Design review of a minibinder against a bacterial DUF3841 domain-containing protein

The site on this bacterial DUF3841 domain-containing protein poses a mixed chemical problem. Aromatic side chains on its helices and loops offer surface to bury, but they lie among acids, lysines and backbone groups that need polar partners. A 64-residue helical minibinder has to cover the first without stranding the second. All structures and binding effects here are computed predictions rather than laboratory measurements.

Target sequence: MILYHGSNTGNIKVLKPNQADHDRPYVYMTTIDVVAAFYLCNAVDRPYYWFPYGFEGGSDIPVYHELYPDALREVSDGVSGYIYEVHAEENQVIPFKNIPCARLATEPVEVTKYVRVENAYDLFMEYVKQGKMKVSHFEDKSEQQLEWWYSCLVDYLKEKHMIETPDCSYACFIKSKLPQVWERYTAE

Starting binder: RHPAPDSFFDEVLTLYMDDDEYDRFEELVEEIKDADDEEYKEIKEKIKKLLHKAMDRTQAERGR

In silico complex, binder last:
Amino acid sequence: MILYHGSNTGNIKVLKPNQADHDRPYVYMTTIDVVAAFYLCNAVDRPYYWFPYGFEGGSDIPVYHELYPDALREVSDGVSGYIYEVHAEENQVIPFKNIPCARLATEPVEVTKYVRVENAYDLFMEYVKQGKMKVSHFEDKSEQQLEWWYSCLVDYLKEKHMIETPDCSYACFIKSKLPQVWERYTAE
Amino acid sequence: RHPAPDSFFDEVLTLYMDDDEYDRFEELVEEIKDADDEEYKEIKEKIKKLLHKAMDRTQAERGR
Repeated sequence: MILYHGSNTGNIKVLKPNQADHDRPYVYMTTIDVVAAFYLCNAVDRPYYWFPYGFEGGSDIPVYHELYPDALREVSDGVSGYIYEVHAEENQVIPFKNIPCARLATEPVEVTKYVRVENAYDLFMEYVKQGKMKVSHFEDKSEQQLEWWYSCLVDYLKEKHMIETPDCSYACFIKSKLPQVWERYTAE
Repeated sequence: RHPAPDSFFDEVLTLYMDDDEYDRFEELVEEIKDADDEEYKEIKEKIKKLLHKAMDRTQAERGR
């Protein structure tokens, strides 16, 4: 089967376990090249919403969901990297839980080829034009959908007691991108 | 009547649920559609607990 791995690191000849995942000794791969491209936009300094994607009704076409205004452009414009292609046998990989496109290997996997990505945002816009990807834009959400989202976030901030750690990366993210959520949280 | 969860919850966060959690989420989403005001608040809280567990898992996978 053909699998993909997105990385900002060039010249990878062999994908090794332990290089990409803190909690697992696996090589992390996907059956969908668009999904591999999402991982170019690594969130080292932006904790949480870089890759909110899913699939419409069990389709194979990934949908990126913007959770704050202009999120896709913000996280991907100017990001470069590589999409590595590998060929693996079904017995070399295991599926990962409820993420149907994910495949994990316990042993090193050789790279067969790669594509260089100059700008991930431009790539995503090309994927959209080709019908390989969709974007659920933030401005397309109704007031009712936003209320569900904001209410869920406010309760999450309460559960995590973030008033006590207001400088943590998650709290800083909310104050920056969804200030109305932080204001509502502190007012309640 | 009462607003349902956004498609983000159904399409994205359910990817981070196990089979039992997913089945429970689907049941709660169906129940909330016909809930009265008191039932709605209770069901919404149950859905949020499932969503918060899924949100924790997205942070472990994507943050440091």

At the start, the binder's first helix lays F8, F9 and V12 across a patch formed by the target's P52, Y53, H65, L67, W148 and W149. Its third helix follows the target helix running from W148 to K160. Replacements always refer to the binder, and each variant is compared with the parent, the best design up to that point.

1. Introduced into this binder, L15Q+R62Q is a predicted improvement for binding. In the first helix, binder L15 only grazes the target, whereas Q15 hydrogen-bonds to the backbone of target Y53 and rests against target N98. Near the end of the third helix, Q62 settles on target Y49, where the arginine makes only glancing contacts nearby. Exposed backbone plausibly suits an amide better than a leucine, though the credit cannot be divided between the replacements. Both are carried forward in the new parent.

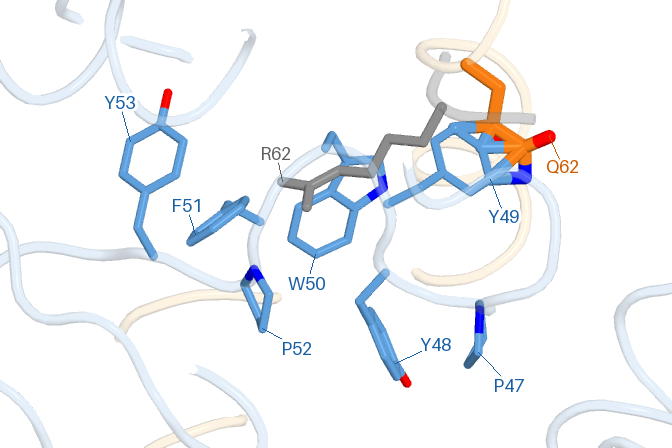
R62Q beside target Y48, Y49 and W50, with the old side chain in gray, the new one in orange and target residues in blue. These views use one predicted model apiece and draw its polar contacts as dashes; the description keeps to bonds found in a majority of the models.

2. The F8W+E11L form of the binder is predicted to grip the target less tightly. Binder W8 still covers target H65 and L67, but trades target W149 for K141 and Q145. Binder L11 moves from target F55 and E56 to Y53 and G54, escaping a like charge but giving up the hydrogen bond to target H65. The salt bridge from binder D6 to target K141 also goes. The lost polar contacts may outweigh the relief from repulsion, and the parent stays.

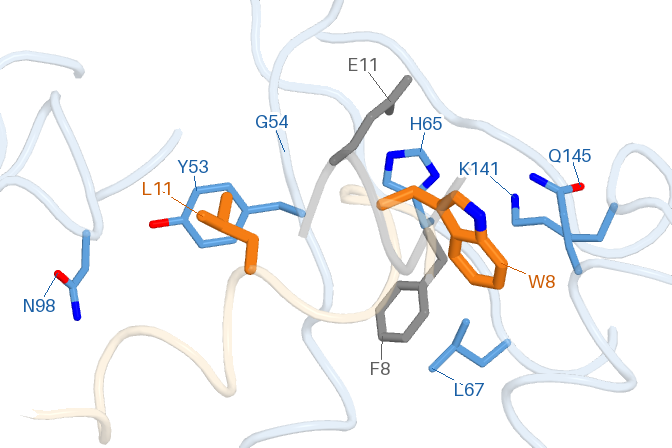
F8W+E11L with target Y53, G54, H65, L67, K141 and Q145.

3. With H52K+M55F introduced, the computed affinity of the binder for the target falls sharply. In the third helix, binder H52 hydrogen-bonds to the target's C152 backbone and E159 while lying against D155 and Y156. Lysine keeps only a faint contact with target E159. Binder F55 meets target W50 in place of the methionine's partner, Y156. Both replacements thus let go of the target helix, a likely source of the loss.

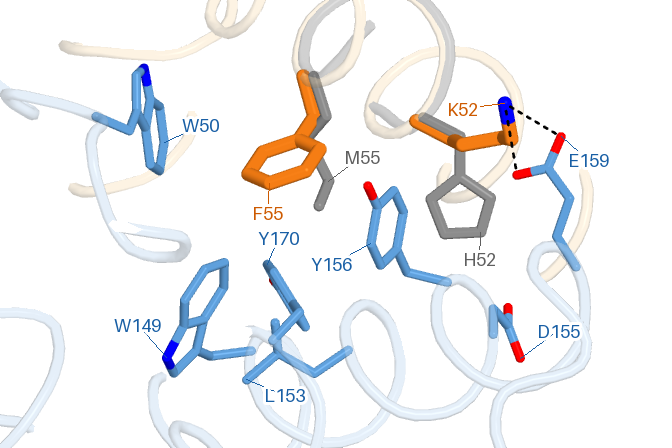
H52K+M55F with target W50, D155, Y156 and E159.

4. With F8W+T58F+R64I in place, predicted binding falls steeply. This time binder W8 keeps the phenylalanine's partners, target H65, L67 and W149, and binder F58 lies on target W50 as the threonine does. At the binder's tip, I64 exchanges target Y28 and Y39 for P47, and the binder's D6 salt bridge is again lost. The larger rings find no new partners, but the contacts do not single out a cause.

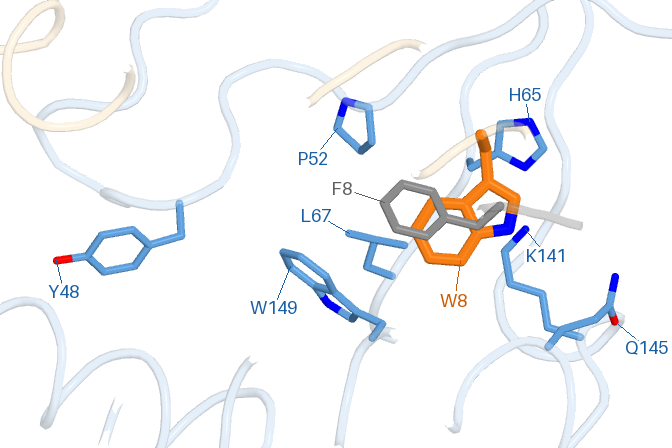
F8W with target H65, L67 and W149.

5. The predicted effect of M55F+A60V on binding is strongly detrimental. Binder F55 now keeps target Y156 and adds Y48 and W149, while binder V60 just brushes target D21. However, binder L51 and H52 lose their packing and hydrogen bond, respectively, at target C152, and the D6 salt bridge goes. Both variants with phenylalanine at binder position 55 fare badly, suggesting that a rigid ring fits less well than a flexible methionine, although neither tests it alone.

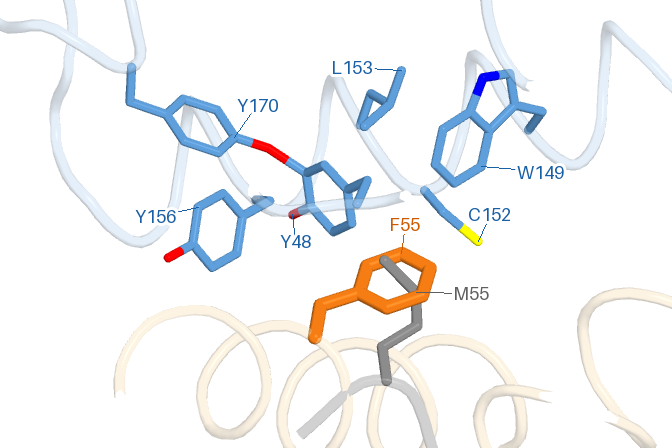
M55F with target Y48, W149, C152 and Y156.

6. Introduced into this binder, Q15V+K44I+H52R is a large predicted setback for binding. Binder V15 has no lasting contact, so the hydrogen bond to the target's Y53 backbone disappears. Binder I44 lies on target W148 as the lysine does. Binder R52 forms salt bridges with target D155 and E159 but lacks the histidine's bond to the C152 backbone, and binder D6 loses its salt bridge. The new charge pairs appear not to repay these losses.

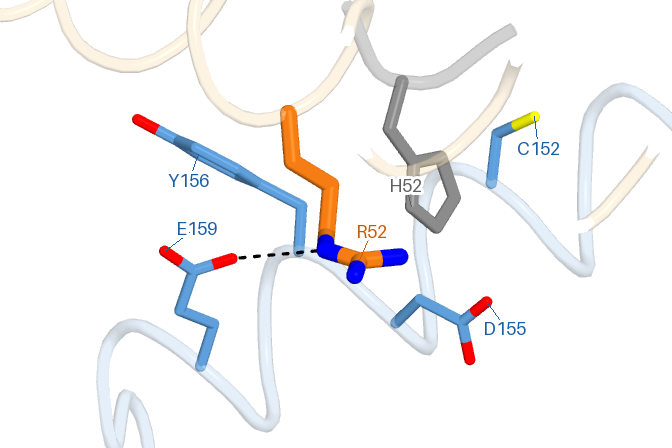
H52R with target C152, D155, Y156 and E159.

7. The A4L+H52W+D56I form of the binder is expected to grip the target far less tightly. Position 4, in the binder's opening loop, merely skims target W148 with either side chain. Binder W52 and I56 both lie on target Y156, but the histidine's hydrogen bonds are gone, as are the aspartate's hydrogen bond to Y156 and salt bridge to target K160. Nonpolar bulk seems a poor substitute on this polar stretch of helix.

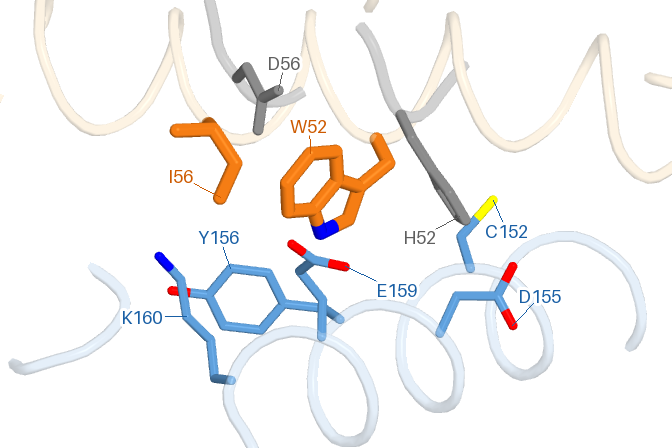
H52W+D56I with target C152, Y156, E159 and K160.

8. With Q59R+Q62R introduced, the modelled affinity of the binder for the target falls. In the third helix, binder R59 keeps target Y170 and adds packing and a hydrogen bond to target Y156. Binder position 62, restored to arginine, leaves target Y49 and bonds through its backbone to target D21. The result fits a preference for glutamine at 62, but R59 could also be responsible despite its added contacts.

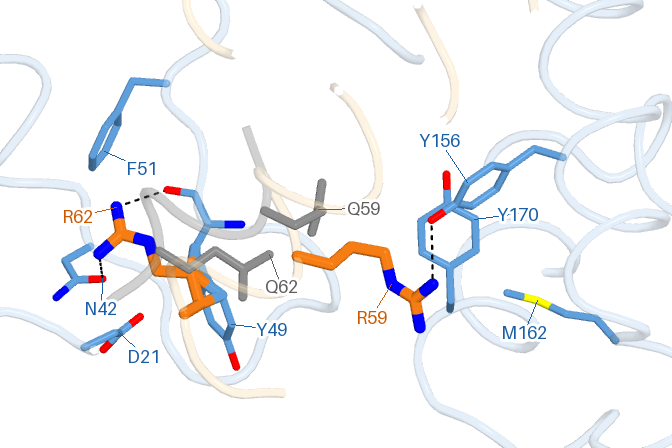
Q59R+Q62R with target D21, Y49, Y156 and Y170.

9. With I47F+A60K in place, predicted binding falls a long way. Binder F47 lies against target W148 just as the isoleucine does, and K60 reaches target D21 where the alanine has no stable partner. Binder K48 loses its packing on target C152. The larger ring may disturb the seating of the third helix, but these modest contact changes do not explain so large a drop.

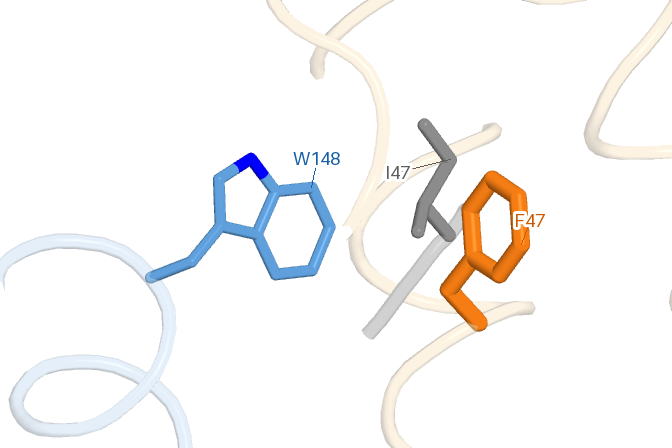
I47F next to target W148.

10. The computed effect of D56E+G63Q on binding is strongly detrimental. Binder E56 keeps the salt bridge to target K160 and stays close to the like charge of target E159, but it now rests on target Y156 without hydrogen-bonding to it. Binder position 63 has no consistent contact before or after. Elsewhere the binder loses the D6 salt bridge and the hydrogen bond from its Y40 to target W148. Keeping the charge at position 56 may not be enough if the side chain's reach changes.

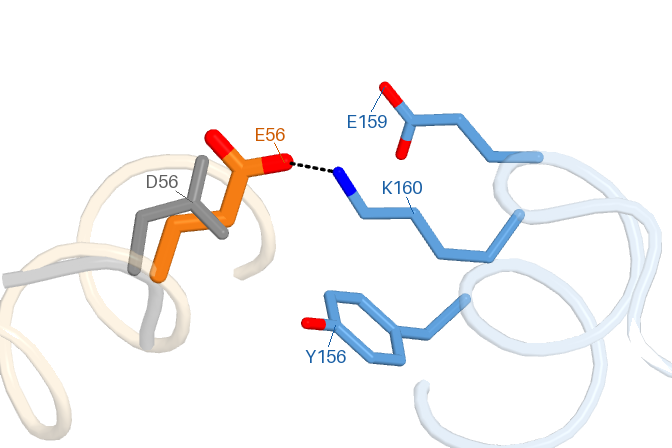
D56E with target Y156, E159 and K160.

11. Introduced into this binder, A4G+D56E is a major predicted setback for binding. Binder G4, like the alanine, hardly meets target W148. Binder E56 again pairs with target K160 and misses the hydrogen bond to Y156, this time without the repulsion from target E159. The bonds from binder D6 and Y40 are lost as before. A similar result with a different companion points toward the extra methylene of glutamate, without proving it.

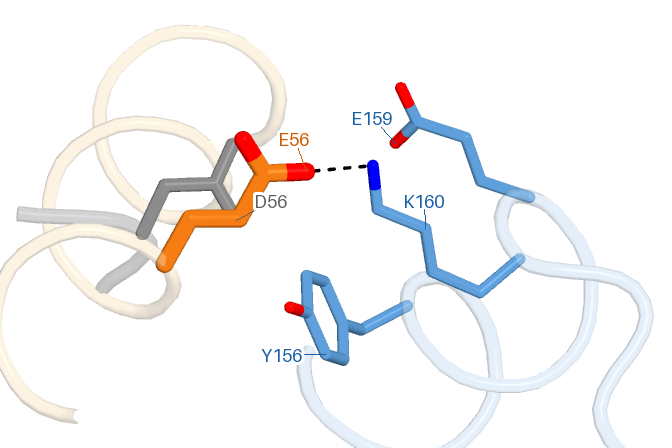
D56E with target Y156, E159 and K160.

12. The P3E+F9W+D56A form of the binder is predicted to grip the target much less tightly. In the parent, binder P3 contacts target Q144 and W148, binder F9 sits among target W148, W149 and C152, and binder D56 holds target Y156 and K160. The variant cannot be placed reliably on the target, so its contacts cannot be read. Alanine necessarily forfeits the aspartate's polar bonds, but any of the replacements could contribute.

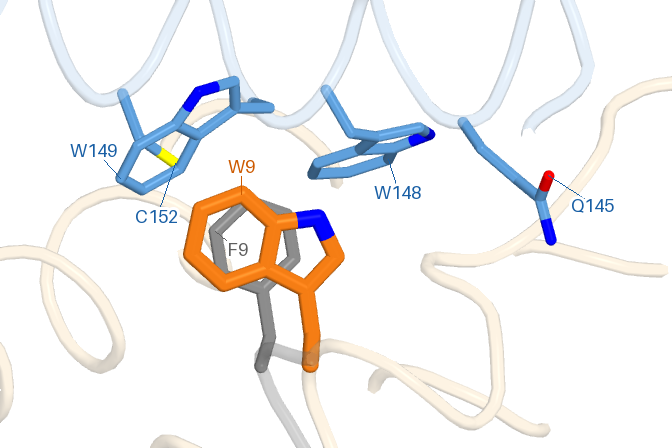
F9W with target Q145, W148, W149 and C152.

13. With E11Y+T58V introduced, the predicted affinity of the binder for the target falls markedly. Binder Y11 stays on target F55 and E56, shedding both the charge repulsion and the hydrogen bond to target H65. Binder V58 remains on target W50, while the bonds from binder D6 and Y40 are lost. As with leucine at position 11, the bond to H65 may be worth more than removing the repulsion, though neither variant isolates it.

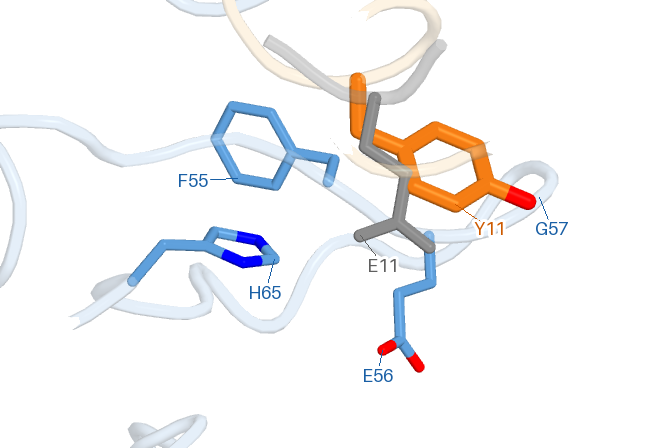
E11Y with target F55, E56 and H65.

14. With F8P+D19K+E61Y in place, predicted binding rises. Binder E61 hardly reaches target Y28 and F96, whereas Y61 lies against both and adds target I99, a nonpolar patch well suited to a ring. In the first helix, binder P8 contacts target H65, K141 and Q145, leaving L67 and W149. The pose shifts, and binder F9 picks up target H65, E66 and L67. Binder K19, in the second helix, loses the aspartate's faint contact with target N98. The gain plausibly comes from the tyrosine and the repacked first helix, but their shares are unknown. The D6 salt bridge is lost here too, so it seems dispensable in this pose. All three replacements pass into the new parent.

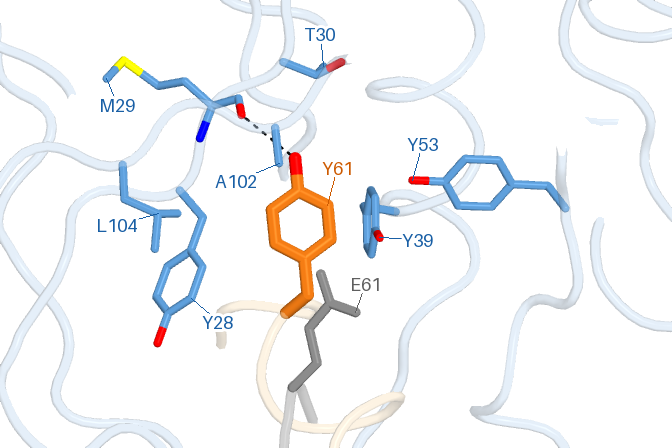
E61Y with target Y28, Y39, Y53 and A102.

15. The predicted effect of D6S+F9M+G63R on binding is about neutral. Binder position 6 remains at the fringe of the interface, and position 63 still has no stable partner. Binder M9 keeps target L67 and W149 and gains P52, while giving up H65, E66 and K141. Binder D10 loses its packing on target W148. A flexible hydrophobe can apparently stand in for the ring, unless the replacements offset one another. The parent is retained.

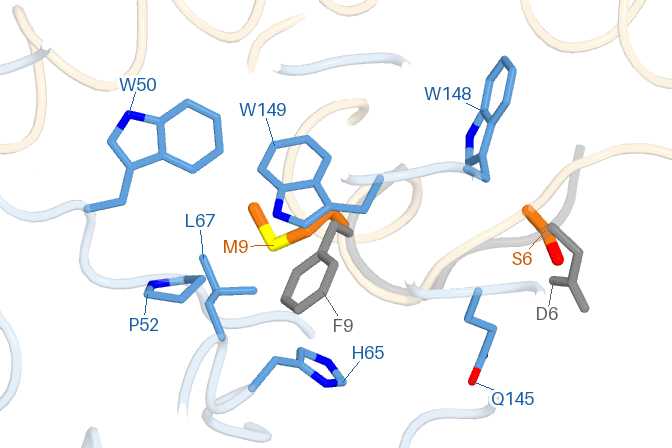
F9M+D6S with target P52, L67, Q145, W148 and W149.

The best design overall is variant 14, which carries F8P+L15Q+D19K+E61Y+R62Q. It is predicted to bind far better than the starting binder, and its interface is modelled with confidence.

Final binder: RHPAPDSPFDEVLTQYMDKDEYDRFEELVEEIKDADDEEYKEIKEKIKKLLHKAMDRTQAYQGR

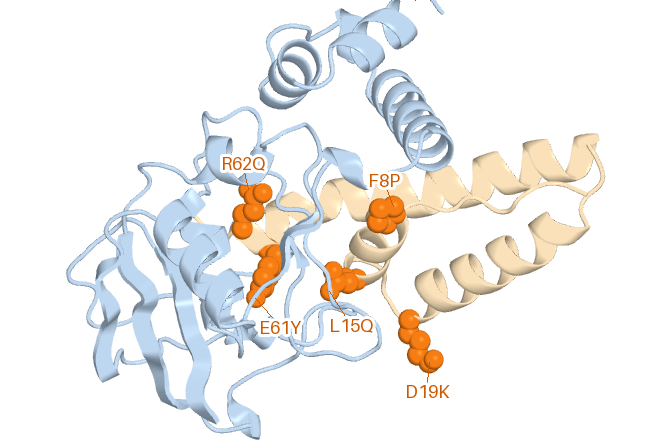
The whole final complex, with the target in pale blue, the binder in pale orange and the side chains that differ from the start as orange spheres.

The predictions favor a third helix with closely fitted polar contacts: binder H52 bonding to the target's C152 backbone and E159, and binder D56 bonding to target Y156 and K160. Binder K48 adds a salt bridge to target D155, though it is never varied. Binder I47 covers target W148, and the flexible M55 lies on target W149, L153 and Y156. Toward the binder's tip, the favored design places an aromatic at 61 against target Y28, F96 and I99, and a glutamine at 62 against target Y49.

In the first helix, the predictions favor glutamine at binder position 15 for the target's Y53 backbone. They also favor proline at 8, alongside a phenylalanine or methionine at 9 that covers target L67 and W149.

They disfavor lysine, arginine or tryptophan at binder position 52, and glutamate, isoleucine or alanine at 56. Variants with tryptophan at 8, phenylalanine at 47 or 55, or leucine or tyrosine at 11 also fare worse. Every variant combines replacements, so these preferences remain inferences, firmest where the same position gives the same result in different combinations.